Biochemist: The target is a tRNA adenosine deaminase from Corynebacterium, or possibly one domain of it.

Its sequence is: MAKTIVLHPFEGVEFPTPSGTGMVRFGDDLDAVAAVLGPDFTRTPGSSRITFDEPFVHVSIGDGGVEFIELAADEPGAAIELGGVDLARLDAIECARHLREVNGDADVNEDEAPASYVYAGIGVSVWQSHALQTALDELAAARAADEEPEEGIDFFEGEVELARHFEAIGLASRGYVQEYFA

Our starting minibinder, 64 residues long, is: MEIKKQIYRFYFRKDGRRFEATAYLNDDGEIYVFVYDFDDDSYEEFYFPGDFSAREIHNYLKNR

Here is the predicted structure of the unmutated complex.
């Protein structure tokens, strides 16, 4: 069954549940989160980050409750939607362009661009281990060099395929997102 | 311990060598990572607490 996870900027994340949908909201305590995501969570002593496994989600709970929610973009069978657009299905270049448009004139943290962005106007963050544009440029250079063996080209091609989409997508509270712009 | 599902997969380079990391969530809440070395057809296994992010796993593997 397809699952749709919906990002609601500065409000929270809507998850499918057996009875329909439920919202994990910024400011929620762990009991409220578990009422949506289930009672089977893992926590590591000393960490504010709580792990749920279906779907796989990290929820960061600070002094004021939930402040950051991070999703794996590859969650099987899941759509991760903002405004009706599935961010997990856009390629990383197209996704970044779309998010910048939705963010409007608000600030964007580009310290790790093009692999990672934080959009202050919507509280969204995206990350990948190797940026799609970088992977494409490296593959083109490898093909042009004529000296790369076929096995070397296969590695670069694999990097492009794994860089096709962002790997992590997060949503931050208003307070939490400002820490990226200190 | 049983693997529940794949959660991350990425390639990386370290010391002139090429690797593939595949991360899985286990039923006990830990993250198991299988790292394949393309240059000598070998592998290494890592375990992380379940609260490690994809970024943290990637940084550890790349900088260890």
């Amino acid at each position: 069954m397809a699952k749709t996870i919906v990002l609601h900027p500065f409000e929270g994340v809507e998850f499918p549940t057996p009875s329909g949908t439920g919202m994990v909201r910024f400011g929620d305590d762990l009991d409220a989160v578990a009422a949506v995501l289930g009672p089977d969570f893992t926590r590591t002593p000393g960490s504010s980050r709580i792990t749920f496994d279906e779907p796989f989600v990290h929820v960061s709970i600070g002094d004021g409750g939930v402040e950051f929610i991070e999703l794996a973009a590859d969650e099987p069978g899941a759509a991760i939607e903002l405004g009706g657009v599935d961010l997990a299905r856009l390629d990383a270049i197209e996704c970044a362009r779309h998010l910048r448009e939705v963010n409007g004139d608000a600030d964007v943290n580009e310290d790790e661009a093009p692999a990672s962005y934080v959009y202050a106007g919507i509280g969204v963050s995206v990350w990948q281990s190797h940026a799609l544009q970088t992977a494409l440029d490296e593959l083109a250079a490898a093909r042009a060099a004529d000296e790369e063996p076929e096995e070397g080209i296969d590695f670069f091609e694999g990097e492009v395929e794994l860089a096709r989409h962002f790997e992590a997508i997060g949503l931050a509270s208003r307070g939490y997102v400002q820490e990226y712009f200190a | 311990m049983e693997i529940k599902k794949q959660i991350y997969r990425f390639y990386f380079r370290k010391d002139g060598r090429r690797f593939e990391a595949t991360a899985y969530l286990n039923d006990d809440g830990e993250i198991y990572v299988f790292v394949y070395d393309f240059d000598d057809d070998s592998y290494e296994e890592f375990y992380f607490p379940g609260d490690f992010s994809a970024r943290e796993i990637h940084n550890y593997l790349k900088n260890r």

Where does it sit?

Structural biologist: Across a site made of strands, loops and helices. The binder's first two strands reach the target's Phe56 and the helical surface around Phe155, a loop lies by the target's Arg49 and Thr51, and a helix meets its Trp127. All structures and binding changes here are computed by a prediction model, not measured in the lab.

Biochemist: What does the change F19E do?

Structural biologist: Phe19, in the binder's second strand, has no stable contact with the target. The variant is expected to be a much weaker binder. Glu19 makes no stable contact either, so the interface doesn't explain this. The ring may support the binder's own fold.

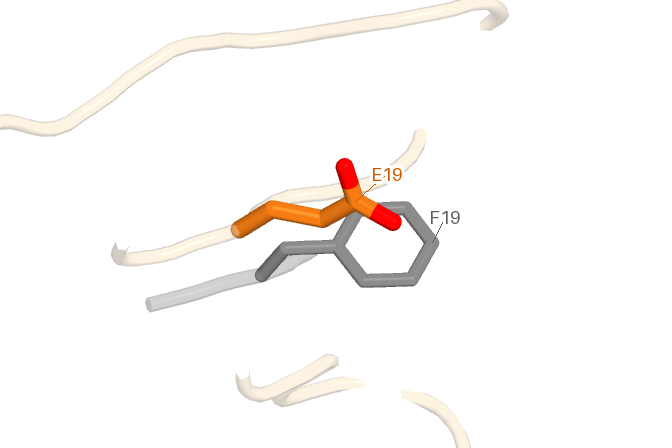
F19E, with no target residue near enough to draw; close-ups show the old side chain in gray, the new in orange and target residues in blue. These views use one predicted model apiece and draw its polar contacts as dashes; some don't hold up in repeat predictions, and the text doesn't count them.

Biochemist: And G50A?

Structural biologist: Gly50, in a binder loop, hydrogen-bonds through its backbone to the target's Thr51 and His58. The modelled interaction gets stronger, and this becomes the working design. Ala50 keeps those bonds and rests against the target's Thr42 and Thr51, while the binder's Asp51 gains packing on Thr44 and its Arg9 loses Leu162. The methyl probably fills a small space without disturbing the backbone pairing.

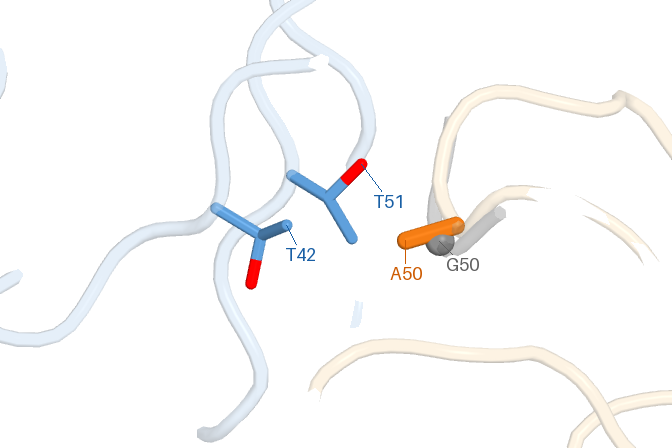
G50A beside target Thr42 and Thr51.

Biochemist: What about R18V?

Structural biologist: The binder's Arg18, in the second strand, forms a salt bridge with the target's Glu148 and lies against Phe155. The change is expected to hurt badly. Val18 still touches Phe155, but the bridge is gone. The binder's Tyr11 also loses Gly158 and its Arg13 loses Phe155, though Arg9 regains Leu162. Arginine's reach and charge seem to matter on this acidic surface.

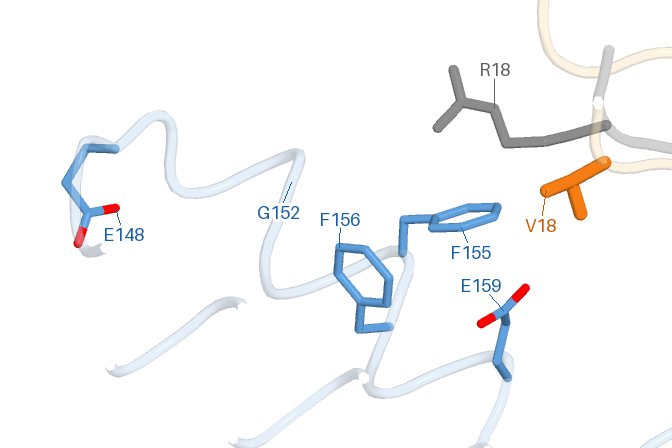
R18V with target Glu148, Phe155 and their neighbours.

Biochemist: How does F38Y/S53T fare?

Structural biologist: Both are binder loop positions: Phe38 rests on the target's Phe155, and Ser53 grazes its Arg49, His58 and Glu70. Predicted binding is about the same, so neither is kept. Tyr38 preserves the contact with Phe155, and Thr53 leans on Arg49, apparently to little effect.

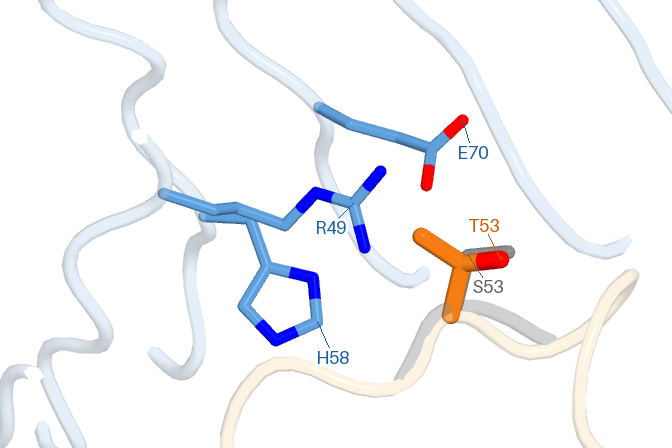
S53T near target Arg49, His58 and Glu70.

Biochemist: And I7V/R55Q?

Structural biologist: Ile7, in the binder's first strand, sits against the target's Phe56. Arg55, in its helix, forms a salt bridge with Glu112, hydrogen-bonds to Ser116 and lies on Trp127. The modelled interaction hardly changes, and the working design stands. Val7 keeps Phe56, while Gln55 keeps Trp127 and hydrogen-bonds to Glu112. The Ser116 bond goes, as does the contact between binder Tyr8 and target Ala72. The charge at 55 may be dispensable, although the changes could offset each other.

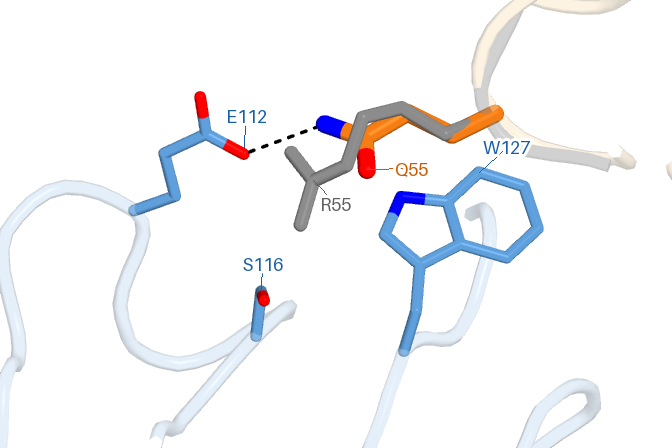
R55Q with target Glu112, Ser116 and Trp127.

Biochemist: What happens with Y8F?

Structural biologist: Tyr8, in the first strand, touches the target's Phe56 and Ala72. Removing its hydroxyl is expected to make little difference, and the change isn't kept. Phe8 loses Ala72 but stays on Phe56, suggesting that the ring is the useful part.

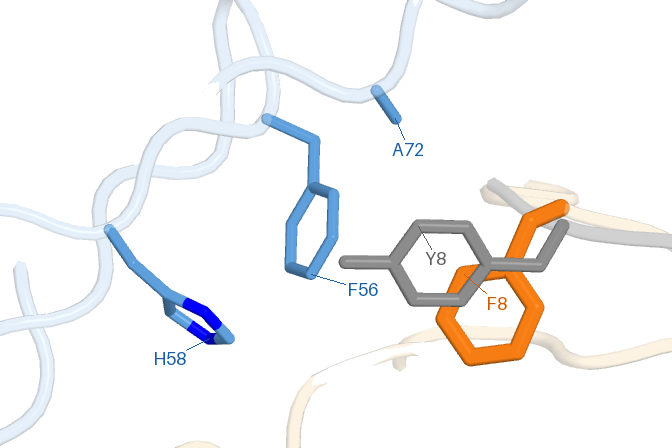
Y8F near target Phe56, His58 and Ala72.

Biochemist: And F12P/F38L?

Structural biologist: The binder's Phe12, in the first strand, only brushes the target's Phe155, while Phe38 rests against it. This variant is expected to be a weaker binder. Pro12 has no stable contact, and Leu38 merely skims Glu159. The binder's Tyr11 gains a backbone hydrogen bond to Ser129 but comes away from Phe155, Gly158 and Glu159. Proline may distort the strand, or leucine may be a poor substitute for the ring; the pair doesn't tell us which.

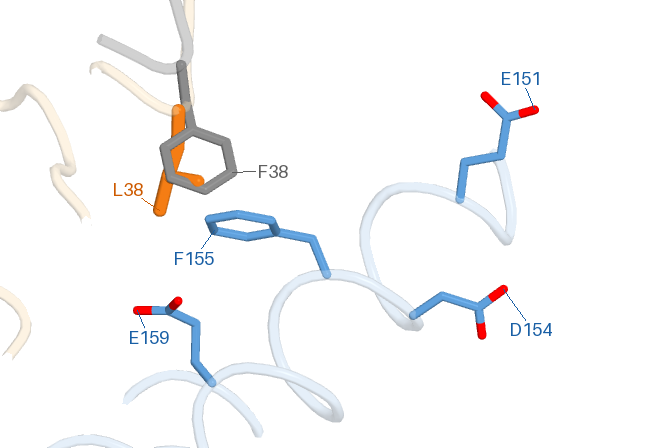
F38L near target Glu151, Asp154, Phe155 and Glu159.

Biochemist: What about I7V/A23G?

Structural biologist: Ile7 contacts the target's Phe56, and Ala23, in the binder's second strand, has no lasting target contact. Together the changes are expected to help, and both enter the working design alongside Ala50. Val7 stays on Phe56 and Gly23 makes no stable contact, so the contacts leave the gain unexplained. Smaller residues might let the sheet settle differently, but neither change is tested alone.

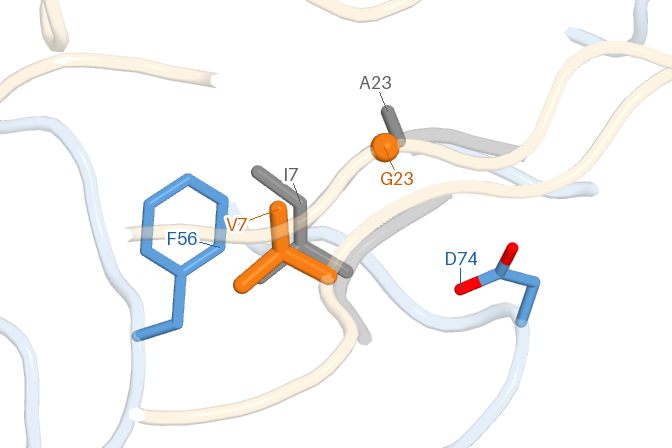
I7V/A23G with target Phe56 and Asp74.

Biochemist: How about D51S/S53T?

Structural biologist: The binder's loop residue Asp51 lies against the target's Thr44 and Arg49, hydrogen-bonds to Ser47, and bonds to Arg49 through its backbone. Ser53 sits at the fringe of Arg49, His58 and Glu70. Predicted binding holds roughly level, so the pair is set aside. Ser51 keeps the packing and backbone bond but hydrogen-bonds to Thr44 in place of Ser47, and Thr53 touches Glu70. One polar contact seems to stand in for another.

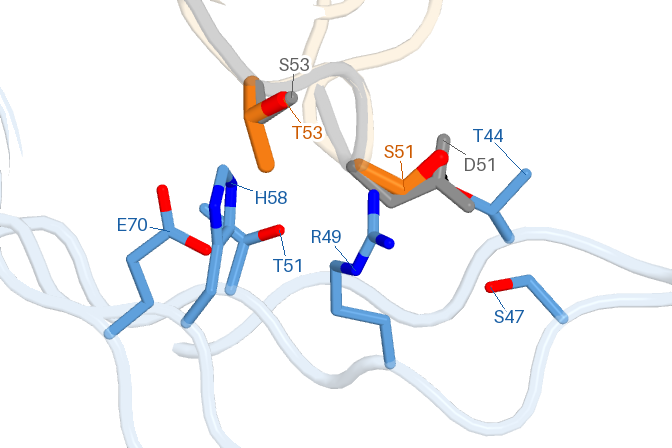
D51S/S53T with target Thr44, Ser47, Arg49 and Glu70 among the residues drawn.

Biochemist: And F12Y/S53T?

Structural biologist: Phe12 only skims the target's Phe155, and Ser53 has the same glancing contacts as before. The modelled interaction is essentially unchanged, and so is the working design. Tyr12 and Thr53 remain just as peripheral, which probably explains it, although the binder's Lys5 picks up a contact with Phe56.

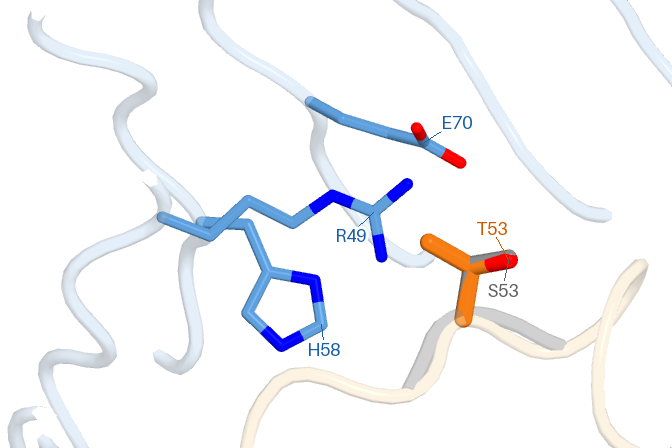
S53T beside target Arg49, His58 and Glu70.

Biochemist: What does R18Y do?

Structural biologist: It replaces the binder arginine that pairs with Glu148 and lies on Phe155. The modelled interaction gets far weaker. There is no reliable placement for this variant, so its contacts are unknown. Tyrosine, like valine, lacks the positive charge, which supports the inference that the salt bridge matters.

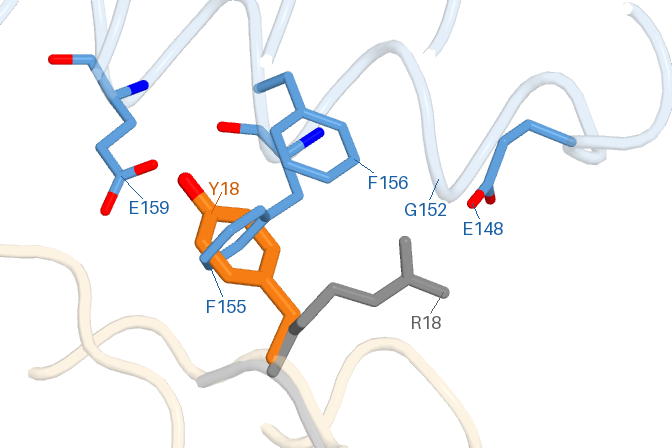
R18Y laid onto the earlier design's pose, near target Glu148 and Phe155.

Biochemist: And K5Y/R13H?

Structural biologist: Both lie in the binder's first strand. Lys5 hydrogen-bonds to the backbone of the target's Asp53 and forms a salt bridge with Glu54. Arg13 pairs with Glu138 and Glu159 and touches Phe155. The variant is expected to be a far weaker binder, and the model can't place it with confidence. Losing positive charge opposite acidic residues is a plausible cause, but either change could be responsible.

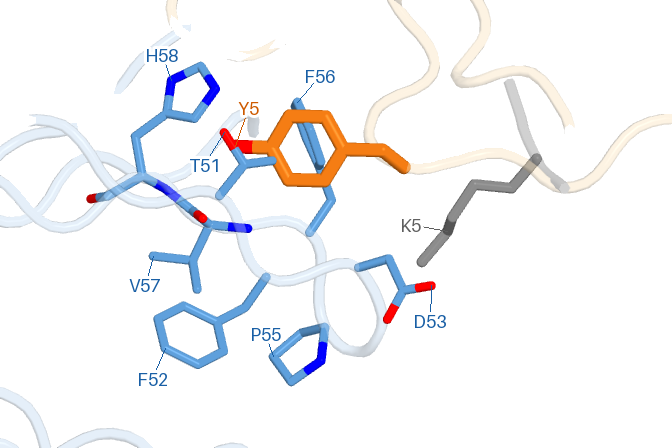
K5Y laid onto the earlier design's pose, near target Asp53, Pro55 and Phe56.

Biochemist: What about R9S/F19Y?

Structural biologist: In the binder's strands, Arg9 only grazes the target's Leu162 and Glu167, and Phe19 now just brushes Phe155. The pair is expected to hurt severely. No dependable pose emerges, and such light contacts don't account for the loss. Both variants that replace Phe19 fare poorly, hinting at a structural role, though R9S could be the cause here.

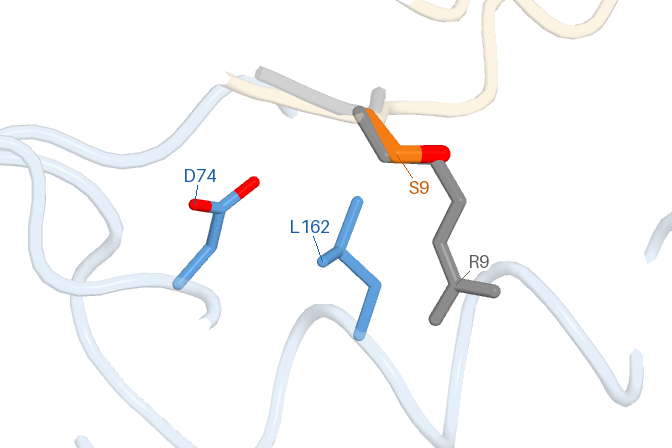
R9S laid onto the earlier design's pose, near target Asp74 and Leu162.

Biochemist: And S53T by itself?

Structural biologist: The binder's Ser53 lies just within reach of Arg49, His58 and Glu70. The change is expected neither to help nor to hurt, and isn't kept. Thr53 touches the same residues just as lightly, so its methyl seems to find nothing useful to fill.

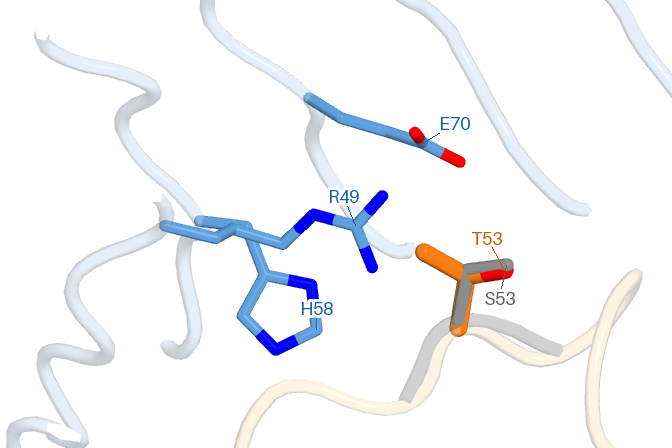
S53T alone, with target Arg49, His58 and Glu70.

Biochemist: And D51S by itself?

Structural biologist: The binder's Asp51 engages the target's Thr44, Ser47 and Arg49, as before. Predicted binding stays about level, and Asp51 is retained. Ser51 again moves the side-chain hydrogen bond from Ser47 to Thr44 and keeps the Arg49 contacts, while the binder's Pro49 comes to touch Thr44. The negative charge appears unnecessary.

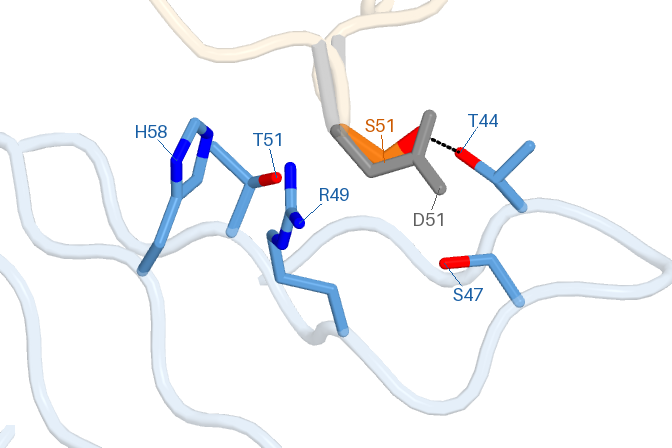
D51S with target Thr44, Ser47, Arg49, Thr51 and His58.

Biochemist: Which design comes out best?

Structural biologist: The one carrying I7V/A23G/G50A. It is expected to be a stronger binder than the starting design, and its interface is predicted with confidence.

Its sequence is: MEIKKQVYRFYFRKDGRRFEATGYLNDDGEIYVFVYDFDDDSYEEFYFPADFSAREIHNYLKNR

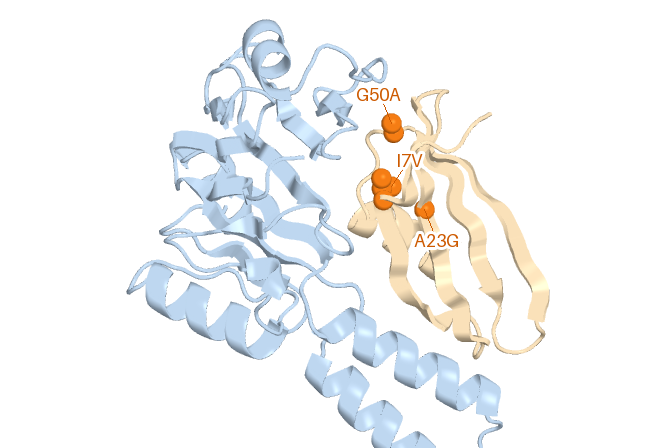
The final complex, with the target in pale blue, the binder in pale orange and side chains that differ from the start as orange spheres.

Biochemist: So what does this target want from a binder?

Structural biologist: The predictions favor long, positive side chains facing its acidic residues: Arg18 at Glu148 most clearly, and probably Arg13 at Glu138 and Glu159 and Lys5 at Glu54. They favor aromatic rings around the target's Phe155, from Tyr11 and from Phe or Tyr at 38, and nonpolar packing on its Phe56, from Val7, a ring at 8 and Leu25. Val7 is favored together with Gly23.

In the binder's loop, alanine beats glycine at 50, with its backbone still bonded to the target's Thr51 and His58, while 51 and 53 accept the small polar alternatives tried. The binder's Ala54, Arg55 and His58 cover the target's Trp127. The predictions argue against replacing Arg18 with valine or tyrosine, against putting glutamate at 19, and against the pairs K5Y/R13H, R9S/F19Y and F12P/F38L.